# Binding a charged helical surface on an FMN reductase

A surface rich in charged side chains poses a chemical problem: water already solvates those groups well, and a binder must repay the cost of displacing it. The site considered here, on the NADPH-dependent FMN reductase of Amniculibacterium, was a mostly helical stretch mixing acidic, basic and amide side chains with a few aliphatic ones.

Target sequence: MKILAFAATNSKKSINAQLVQHVSSRFNNADIDFVDLNHFEMPIYSMDREIENGVPDLAVDFAKKIDASDLIIISFAEHNGTYTTAFKNIFDWISRIPGRKAFGDKNIFALATSNGPRGAQGVLDVATTRFPYNGGYIVDQFSLPHFSENFNPEKGITHLELEEILSNKIDQVKLHLQKVKQESCS

Starting minibinder, 91 residues: DDDDDDDDDDDDMLADIDAFKDKMSNGPRTLESVEEFRRLLRELLRKYLANKSNMSEKSQSFFESELDFFRRFLAEAFDRALEEEEERRRR

The predicted pose of the binder on its target:
Amino acid sequence: MKILAFAATNSKKSINAQLVQHVSSRFNNADIDFVDLNHFEMPIYSMDREIENGVPDLAVDFAKKIDASDLIIISFAEHNGTYTTAFKNIFDWISRIPGRKAFGDKNIFALATSNGPRGAQGVLDVATTRFPYNGGYIVDQFSLPHFSENFNPEKGITHLELEEILSNKIDQVKLHLQKVKQESCS
Amino acid sequence: DDDDDDDDDDDDMLADIDAFKDKMSNGPRTLESVEEFRRLLRELLRKYLANKSNMSEKSQSFFESELDFFRRFLAEAFDRALEEEEERRRR
């Protein structure tokens, strides 16, 4: 099983990078491709740039990583109530690749966290509403509020109820992936 | 002043933990049995949280450590049960 995993931000030492790394580690026997969005810098999307130069090679490379995966795990950082510019730009460019949907009809486990009480729920809501129209099947989602209080790099999530919620969601994602594997083998 | 009321809540919680451990000694082996144990753990957690304020910090630390152990044990049991279902299906 191949997992594509990234924080939807280009911030170094992102709390969303820590969350996505932790959640990904709970999938045993997975080949995890961790991506740093700093390696996918491309011009800010515009139609003029698309007409002049086509879709950037980096956007095509990112889409290939999507297509190679069985599961995508994304932890969203929230900037001004929505996506970071770094993620939105990649999303806009990959949505322009002909003959496919942006997320390739892939299974997605959508995460978000912040140091505030909402746990970046706003961007999580934006993403989980939008992604099905762009070929992203949201298997489940999880928001981690108060990251600095509820997360420890060595222990993971330290809040008992949030950890139980996450554990159940991870189990449901694993069960879903098994069902999808069965269907593709028949 | 320390209040000894938390001793009664401690005894109830200890008994519940011991009962849970006894049930786990037979080991959940199927997805269905692991899900039943997860339901039992959620009830145990709810009971703890409802009574937490009546307990000492020492008791809170002990019970939280035990509950976290049960959660991790069941996560591993789920993974084993899932792998066994997958192997059974391949035949």

The binder faced the site with its second and third helices. Each mutant was compared with the parent sequence, meaning the best design up to that point. All structures and binding outcomes were computed, not measured.

## 1. Binder positions 42 and 45

The first mutant carried leucine in place of Arg42 and isoleucine in place of Leu45, both on helix 2. Arg42 had lain against target Glu164 and hydrogen-bonded to Asn168, while Leu45 had touched target Leu160 and Glu161.

Should the pair be adopted, the prediction ran, the target would be held much more tightly. This mutant became the parent sequence. Leu42 met target Glu164 and Ile165, Ile45 added Glu164 to its contacts, and binder Arg46 gained a salt bridge to Glu161. A glutamate has a nonpolar stem, and covering these stems probably helped, although neither replacement could be credited separately.

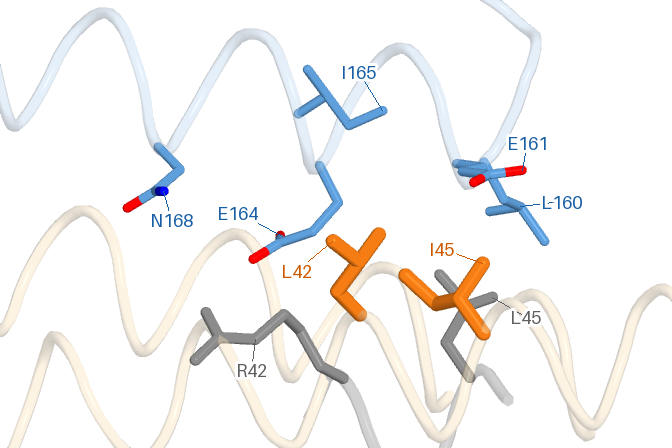
Leucine in place of Arg42 and isoleucine in place of Leu45 near target Leu160, Glu161, Glu164, Ile165 and Asn168, with old side chains gray, new ones orange and target residues blue. Dashes in these pictures mark polar contacts in a single prediction; the discussion ignores those that don't recur across predictions.

## 2. Binder position 31

Isoleucine was put in place of Leu31, a helix 2 residue that had only grazed target Leu175.

With Ile31 in place, predicted binding was stronger than for the parent sequence, and the replacement was kept. Ile31 rested against target Leu175, as binder Phe78 now also did. The different branching apparently fitted this nonpolar spot better.

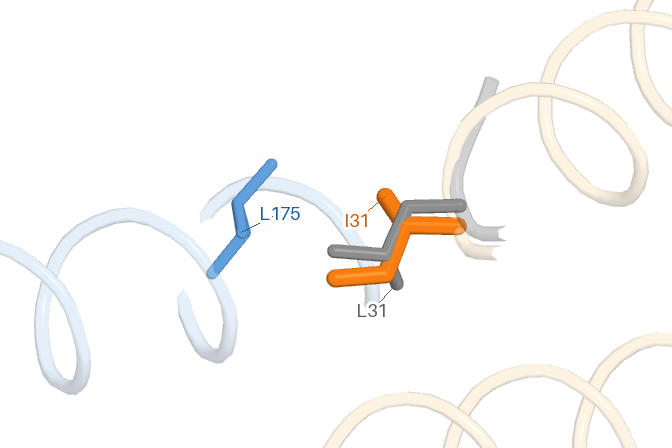
Isoleucine in place of Leu31, beside target Leu175.

## 3. Binder positions 45, 46 and 89

This mutant had leucine in place of Ile45, lysine in place of Arg46 and threonine in place of Arg89. Ile45 had covered target Leu160, Glu161 and Glu164, Arg46 had paired with Glu161, and Arg89, on helix 3, had touched Gln182.

Against the parent sequence, the trio was predicted to leave a far poorer binder and was dropped. Leu45 lost target Glu161, and Lys46 touched it without a salt bridge. The weakened grip there may have outweighed Thr89's new hydrogen bond to Gln182.

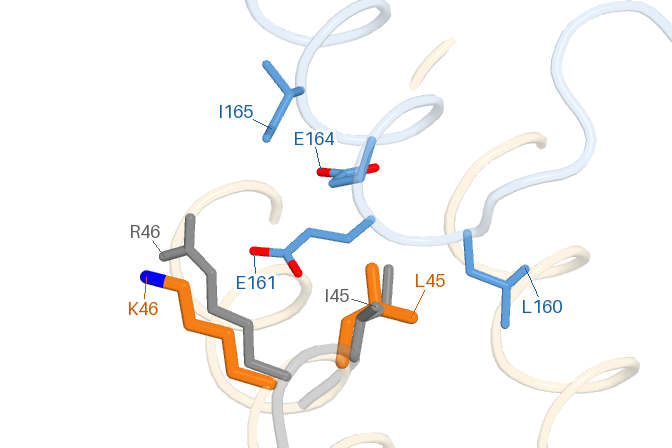
Leucine in place of Ile45 and lysine in place of Arg46, near target Leu160, Glu161, Glu164 and Ile165.

## 4. Binder positions 38, 41 and 75

Serine stood in place of Arg38, glutamine in place of Leu41 and glutamate in place of Ala75. Arg38 had formed salt bridges with target Glu164 and Asp171 and contacted Ser167 and Asn168. Leu41 had touched Glu164, and Ala75, on helix 3, had scarcely reached Asp171.

Were these adopted, the target was expected to be held far more weakly, so the parent sequence stayed. Gln41 still met target Glu164 and Glu75 paired with Arg26, but serine was too short to replace the arginine's network, plausibly the main cost.

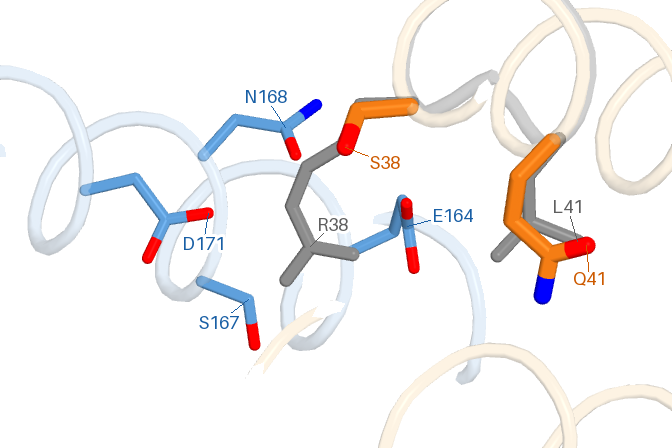
Serine in place of Arg38 and glutamine in place of Leu41, near target Glu164, Ser167, Asn168 and Asp171.

## 5. Binder positions 42, 79 and 89

The replacements were phenylalanine in place of Leu42, glutamate in place of Asp79 and serine in place of Arg89. The old residues had, respectively, touched target Glu164, paired with Lys174 from helix 3, and touched Gln182.

With all three present, modelled binding was much weaker, and none was retained. Phe42 reached target Glu161, Glu164 and Ile165, Glu79 kept the salt bridge, and Ser89 almost lost Gln182. The contacts did not single out a cause.

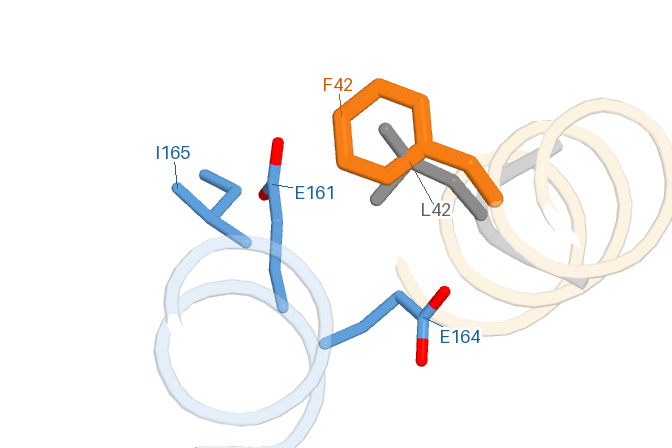
Phenylalanine in place of Leu42, near target Glu161, Glu164 and Ile165.

## 6. Binder position 41

Phenylalanine was tried in place of Leu41, which had rested on target Glu164.

Relative to the parent sequence, this was predicted to give a poorer binder and was set aside. Phe41 still touched Glu164, but binder Arg38 and Arg71 lost packing against target Asn168 and Ser167, respectively. The ring may have crowded its neighbors.

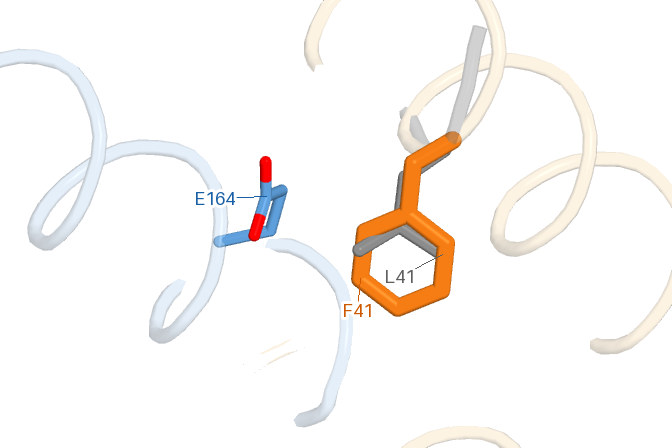
Phenylalanine in place of Leu41, beside target Glu164.

## 7. Binder positions 75 and 79

Histidine went in place of Ala75 and tyrosine in place of Asp79. Ala75 had brushed target Asp171, and Asp79 had paired with Lys174 while lying near Asp171's like charge.

Should both be adopted, the predicted hold on the target would be far weaker, and both were discarded. Each ring hydrogen-bonded to Asp171, and Tyr79 also to Lys174, but the salt bridge vanished. Binder Leu41 and Tyr48 lost their target contacts, suggesting that the added bulk had shifted the binder.

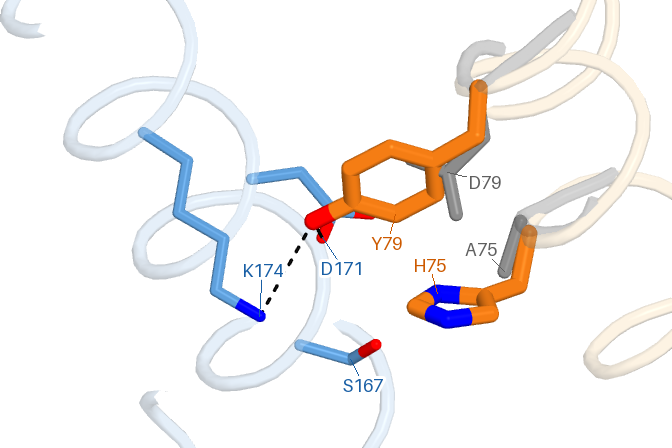
Tyrosine in place of Asp79 and histidine in place of Ala75 near target Ser167, Asp171 and Lys174, with the old binder laid onto the new pose.

## 8. Binder positions 46 and 78

This mutant carried asparagine in place of Arg46, the partner of target Glu161, and leucine in place of Phe78, which had covered target Asp171 and Leu175 from helix 3.

With these replacements, computed binding fell well below that of the parent sequence, which was retained. Asn46 hardly reached Glu161, binder Ile45 lost it too, and Leu78 traded Leu175 for Lys174. Losing either the ion pair or the nonpolar contact could have been responsible.

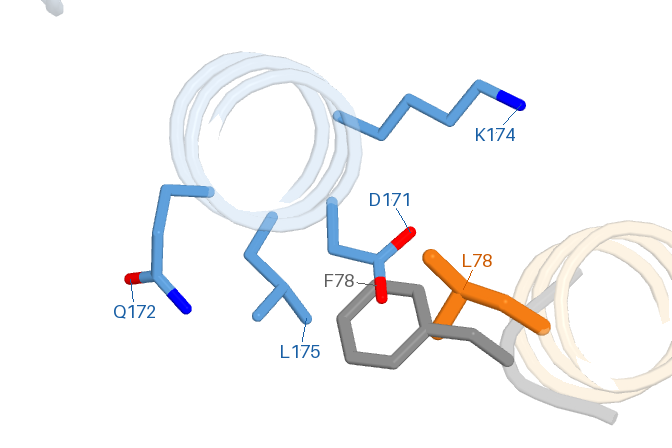
Leucine in place of Phe78, near target Asp171, Gln172, Lys174 and Leu175.

## 9. Binder positions 41, 42 and 79

Tyrosine stood in place of Leu41, isoleucine in place of Leu42 and glycine in place of Asp79. Both leucines had touched target Glu164, and Asp79 had paired with Lys174.

Against the parent sequence, the set was predicted to make a much poorer binder and was rejected. Tyr41 and Ile42 kept Glu164, and Ile42 added Glu161, but Gly79 made no lasting contact and binder Glu86 lost its salt bridge to target Lys181. Glycine also tends to destabilize helices, which may have compounded these losses.

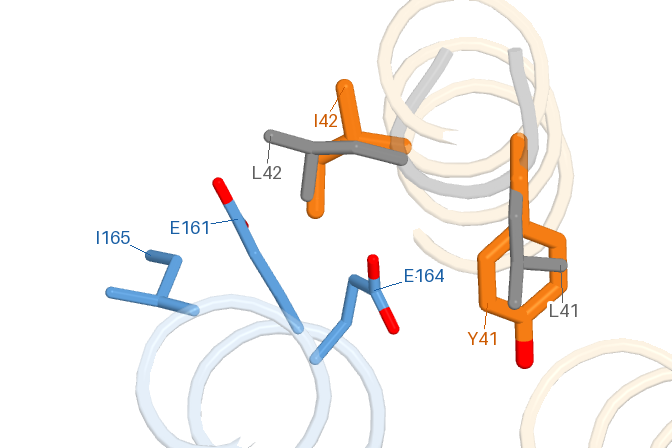
Isoleucine in place of Leu42 and tyrosine in place of Leu41, near target Glu161, Glu164 and Ile165.

## 10. Binder position 42

Lysine alone was put in place of Leu42, which had lain against target Glu164.

Were it adopted, the target was predicted to be held much more weakly, so leucine stayed. Despite the nearby acids, Lys42 found no stable partner, and binder Ile45 and Arg46 lost packing against target Glu161. The position seemed to need nonpolar coverage more than a complementary charge.

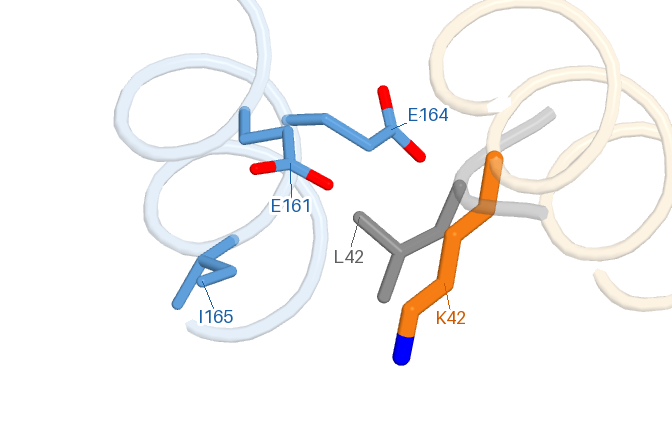
Lysine in place of Leu42, near target Glu161, Glu164 and Ile165.

## 11. Binder position 83

Aspartate was tried in place of Glu83, a helix 3 residue with no persistent target contact.

With Asp83 in place, predicted binding was about the same, and the parent sequence stood. Asp83 likewise made no lasting contact, which probably explained the tolerance. A new hydrogen bond from binder Arg38 to the backbone of target Ser167 brought no evident benefit.

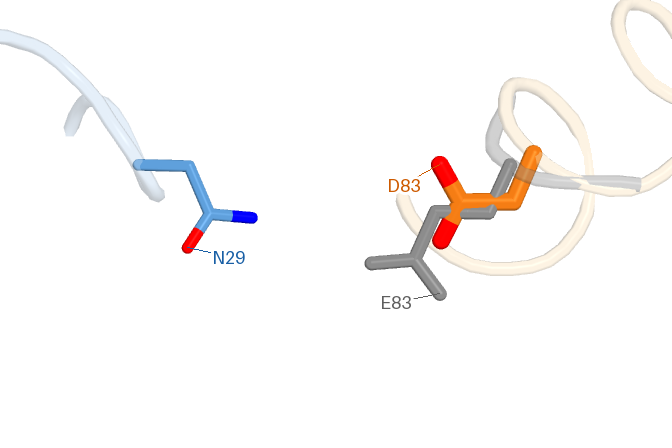
Aspartate in place of Glu83, shown with target Asn29.

## 12. Binder positions 35, 49 and 71

The mutant had asparagine in place of Glu35, phenylalanine in place of Leu49 and lysine in place of Arg71. On helix 2, Glu35 had hydrogen-bonded to target Gln172 and Leu49 had skimmed His159 and Glu161. On helix 3, Arg71 had paired with target Glu163, touched Glu164 and hydrogen-bonded to Ser167.

Compared with the parent sequence, a far poorer binder was predicted, and the set was dropped. Asn35 kept its hydrogen bond and Lys71 its salt bridge, but Lys71 lost Ser167. Phe49 and binder Leu67 met target Leu160 while binder Tyr48 and Glu64 left it. Either disturbance might have mattered.

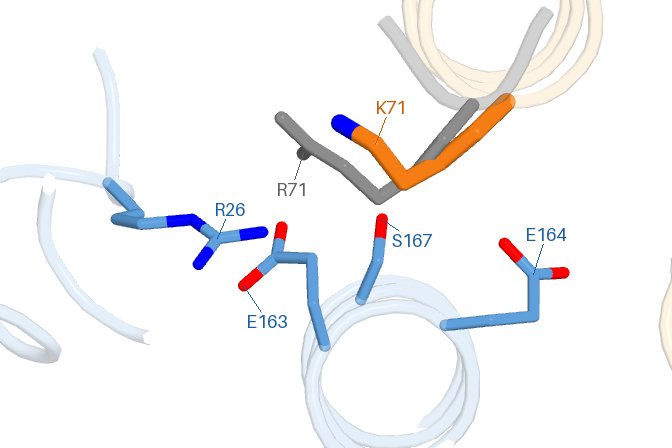
Lysine in place of Arg71, near target Arg26, Glu163, Glu164 and Ser167.

## 13. Binder position 79

Glutamate in place of Asp79, the partner of target Lys174, was now tested alone.

Should it be adopted, the expected hold on the target would be weaker, so aspartate remained. Glu79 kept the salt bridge, added packing against Lys174 and still lay near target Asp171, so the contacts left the decline unexplained. It was smaller than in mutant 5, suggesting that Phe42 or Ser89 had also cost something there.

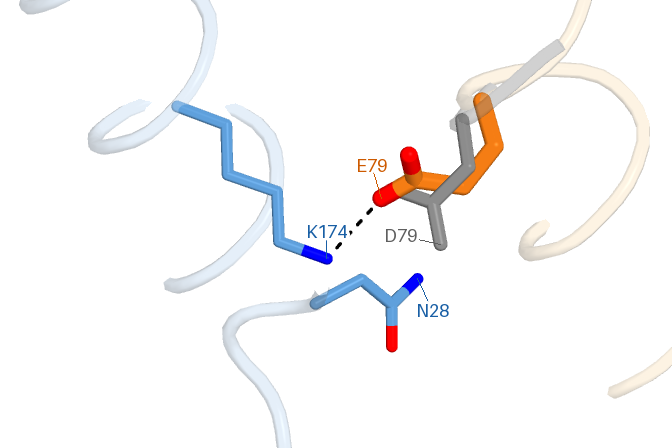
Glutamate in place of Asp79, near target Asn28 and Lys174.

## 14. Binder position 42

Glutamine was put in place of Leu42, a contact of target Glu164.

With Gln42 present, modelled binding was far weaker than for the parent sequence, and it was not kept. Glutamine still touched Glu164, but binder Arg46 lost packing against target Glu161, as it had with Lys42. A polar tip, charged or neutral, appeared ill suited here.

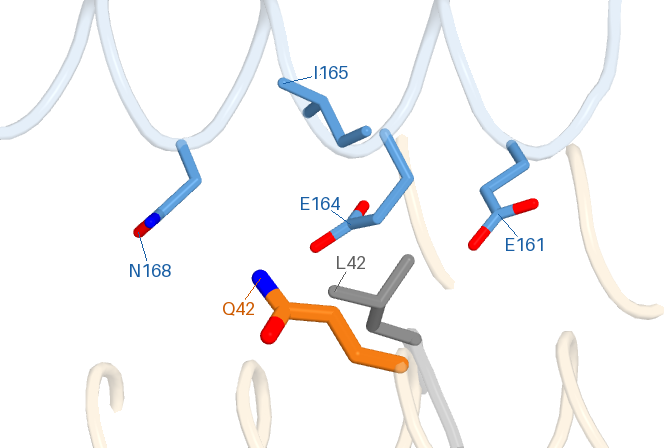
Glutamine in place of Leu42, near target Glu161, Glu164, Ile165 and Asn168.

## 15. Binder positions 35, 64 and 75

Glutamine stood in place of Glu35, aspartate in place of Glu64 and aspartate in place of Ala75. Glu35 had hydrogen-bonded to target Gln172, Glu64 had touched Leu160 from helix 3, and Ala75 had grazed Asp171.

Against the parent sequence, the combination was predicted to yield a better binder and was carried forward. Gln35 and Asp64 made only faint contacts, binder Leu67 settled on target Leu160, and Phe78 lost Leu175. Asp75 paired with target Arg26 and hydrogen-bonded to Ser167, despite lying near Asp171. These bonds plausibly helped, but Asp75 was never tested alone, and Glu75 had also reached Arg26 in the unsuccessful mutant 4.

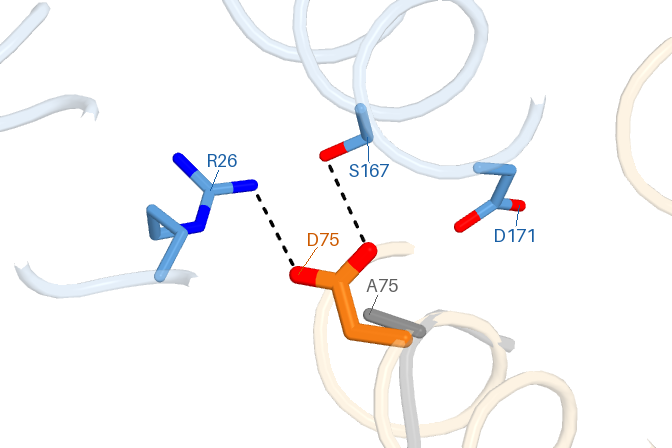
Aspartate in place of Ala75, near target Arg26, Ser167 and Asp171.

## What the target asked of a binder

Mutant 15 was the best design overall, with a confidently modelled interface and much stronger predicted binding than the starting sequence. It carried Ile31, Gln35, Leu42, Ile45, Asp64 and Asp75.

Final sequence: DDDDDDDDDDDDMLADIDAFKDKMSNGPRTIESVQEFRRLLLELIRKYLANKSNMSEKSQSFFDSELDFFRRFLDEAFDRALEEEEERRRR

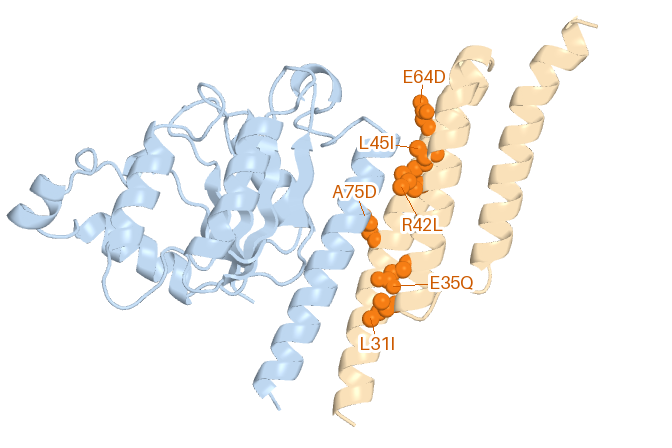
The final complex, with the target pale blue, the binder pale orange and side chains that differ from the start as orange spheres.

The predictions favored aliphatic side chains on binder helix 2: isoleucine at 31 against target Leu175, and Leu41, Leu42 and Ile45 over the patch formed by target Leu160, Glu161, Glu164 and Ile165. Single replacements supported the choices at 31, 41 and 42.

Around this patch they favored matched charges: binder Arg38 with target Glu164 and Asp171, Arg46 with Glu161, Arg71 with Glu163, Asp75 with Arg26, and Asp79 with Lys174. Binder Phe78 and Leu82 supplied packing along target Asp171 to Gln178. Of these positions, only 79 was varied alone, so the other preferences were less certain.

The predictions argued against lysine or glutamine at binder position 42, an aromatic ring at 41 and a longer acid at 79. More tentatively, they disfavored shortening the interface arginines or placing rings at 75 and 79 together.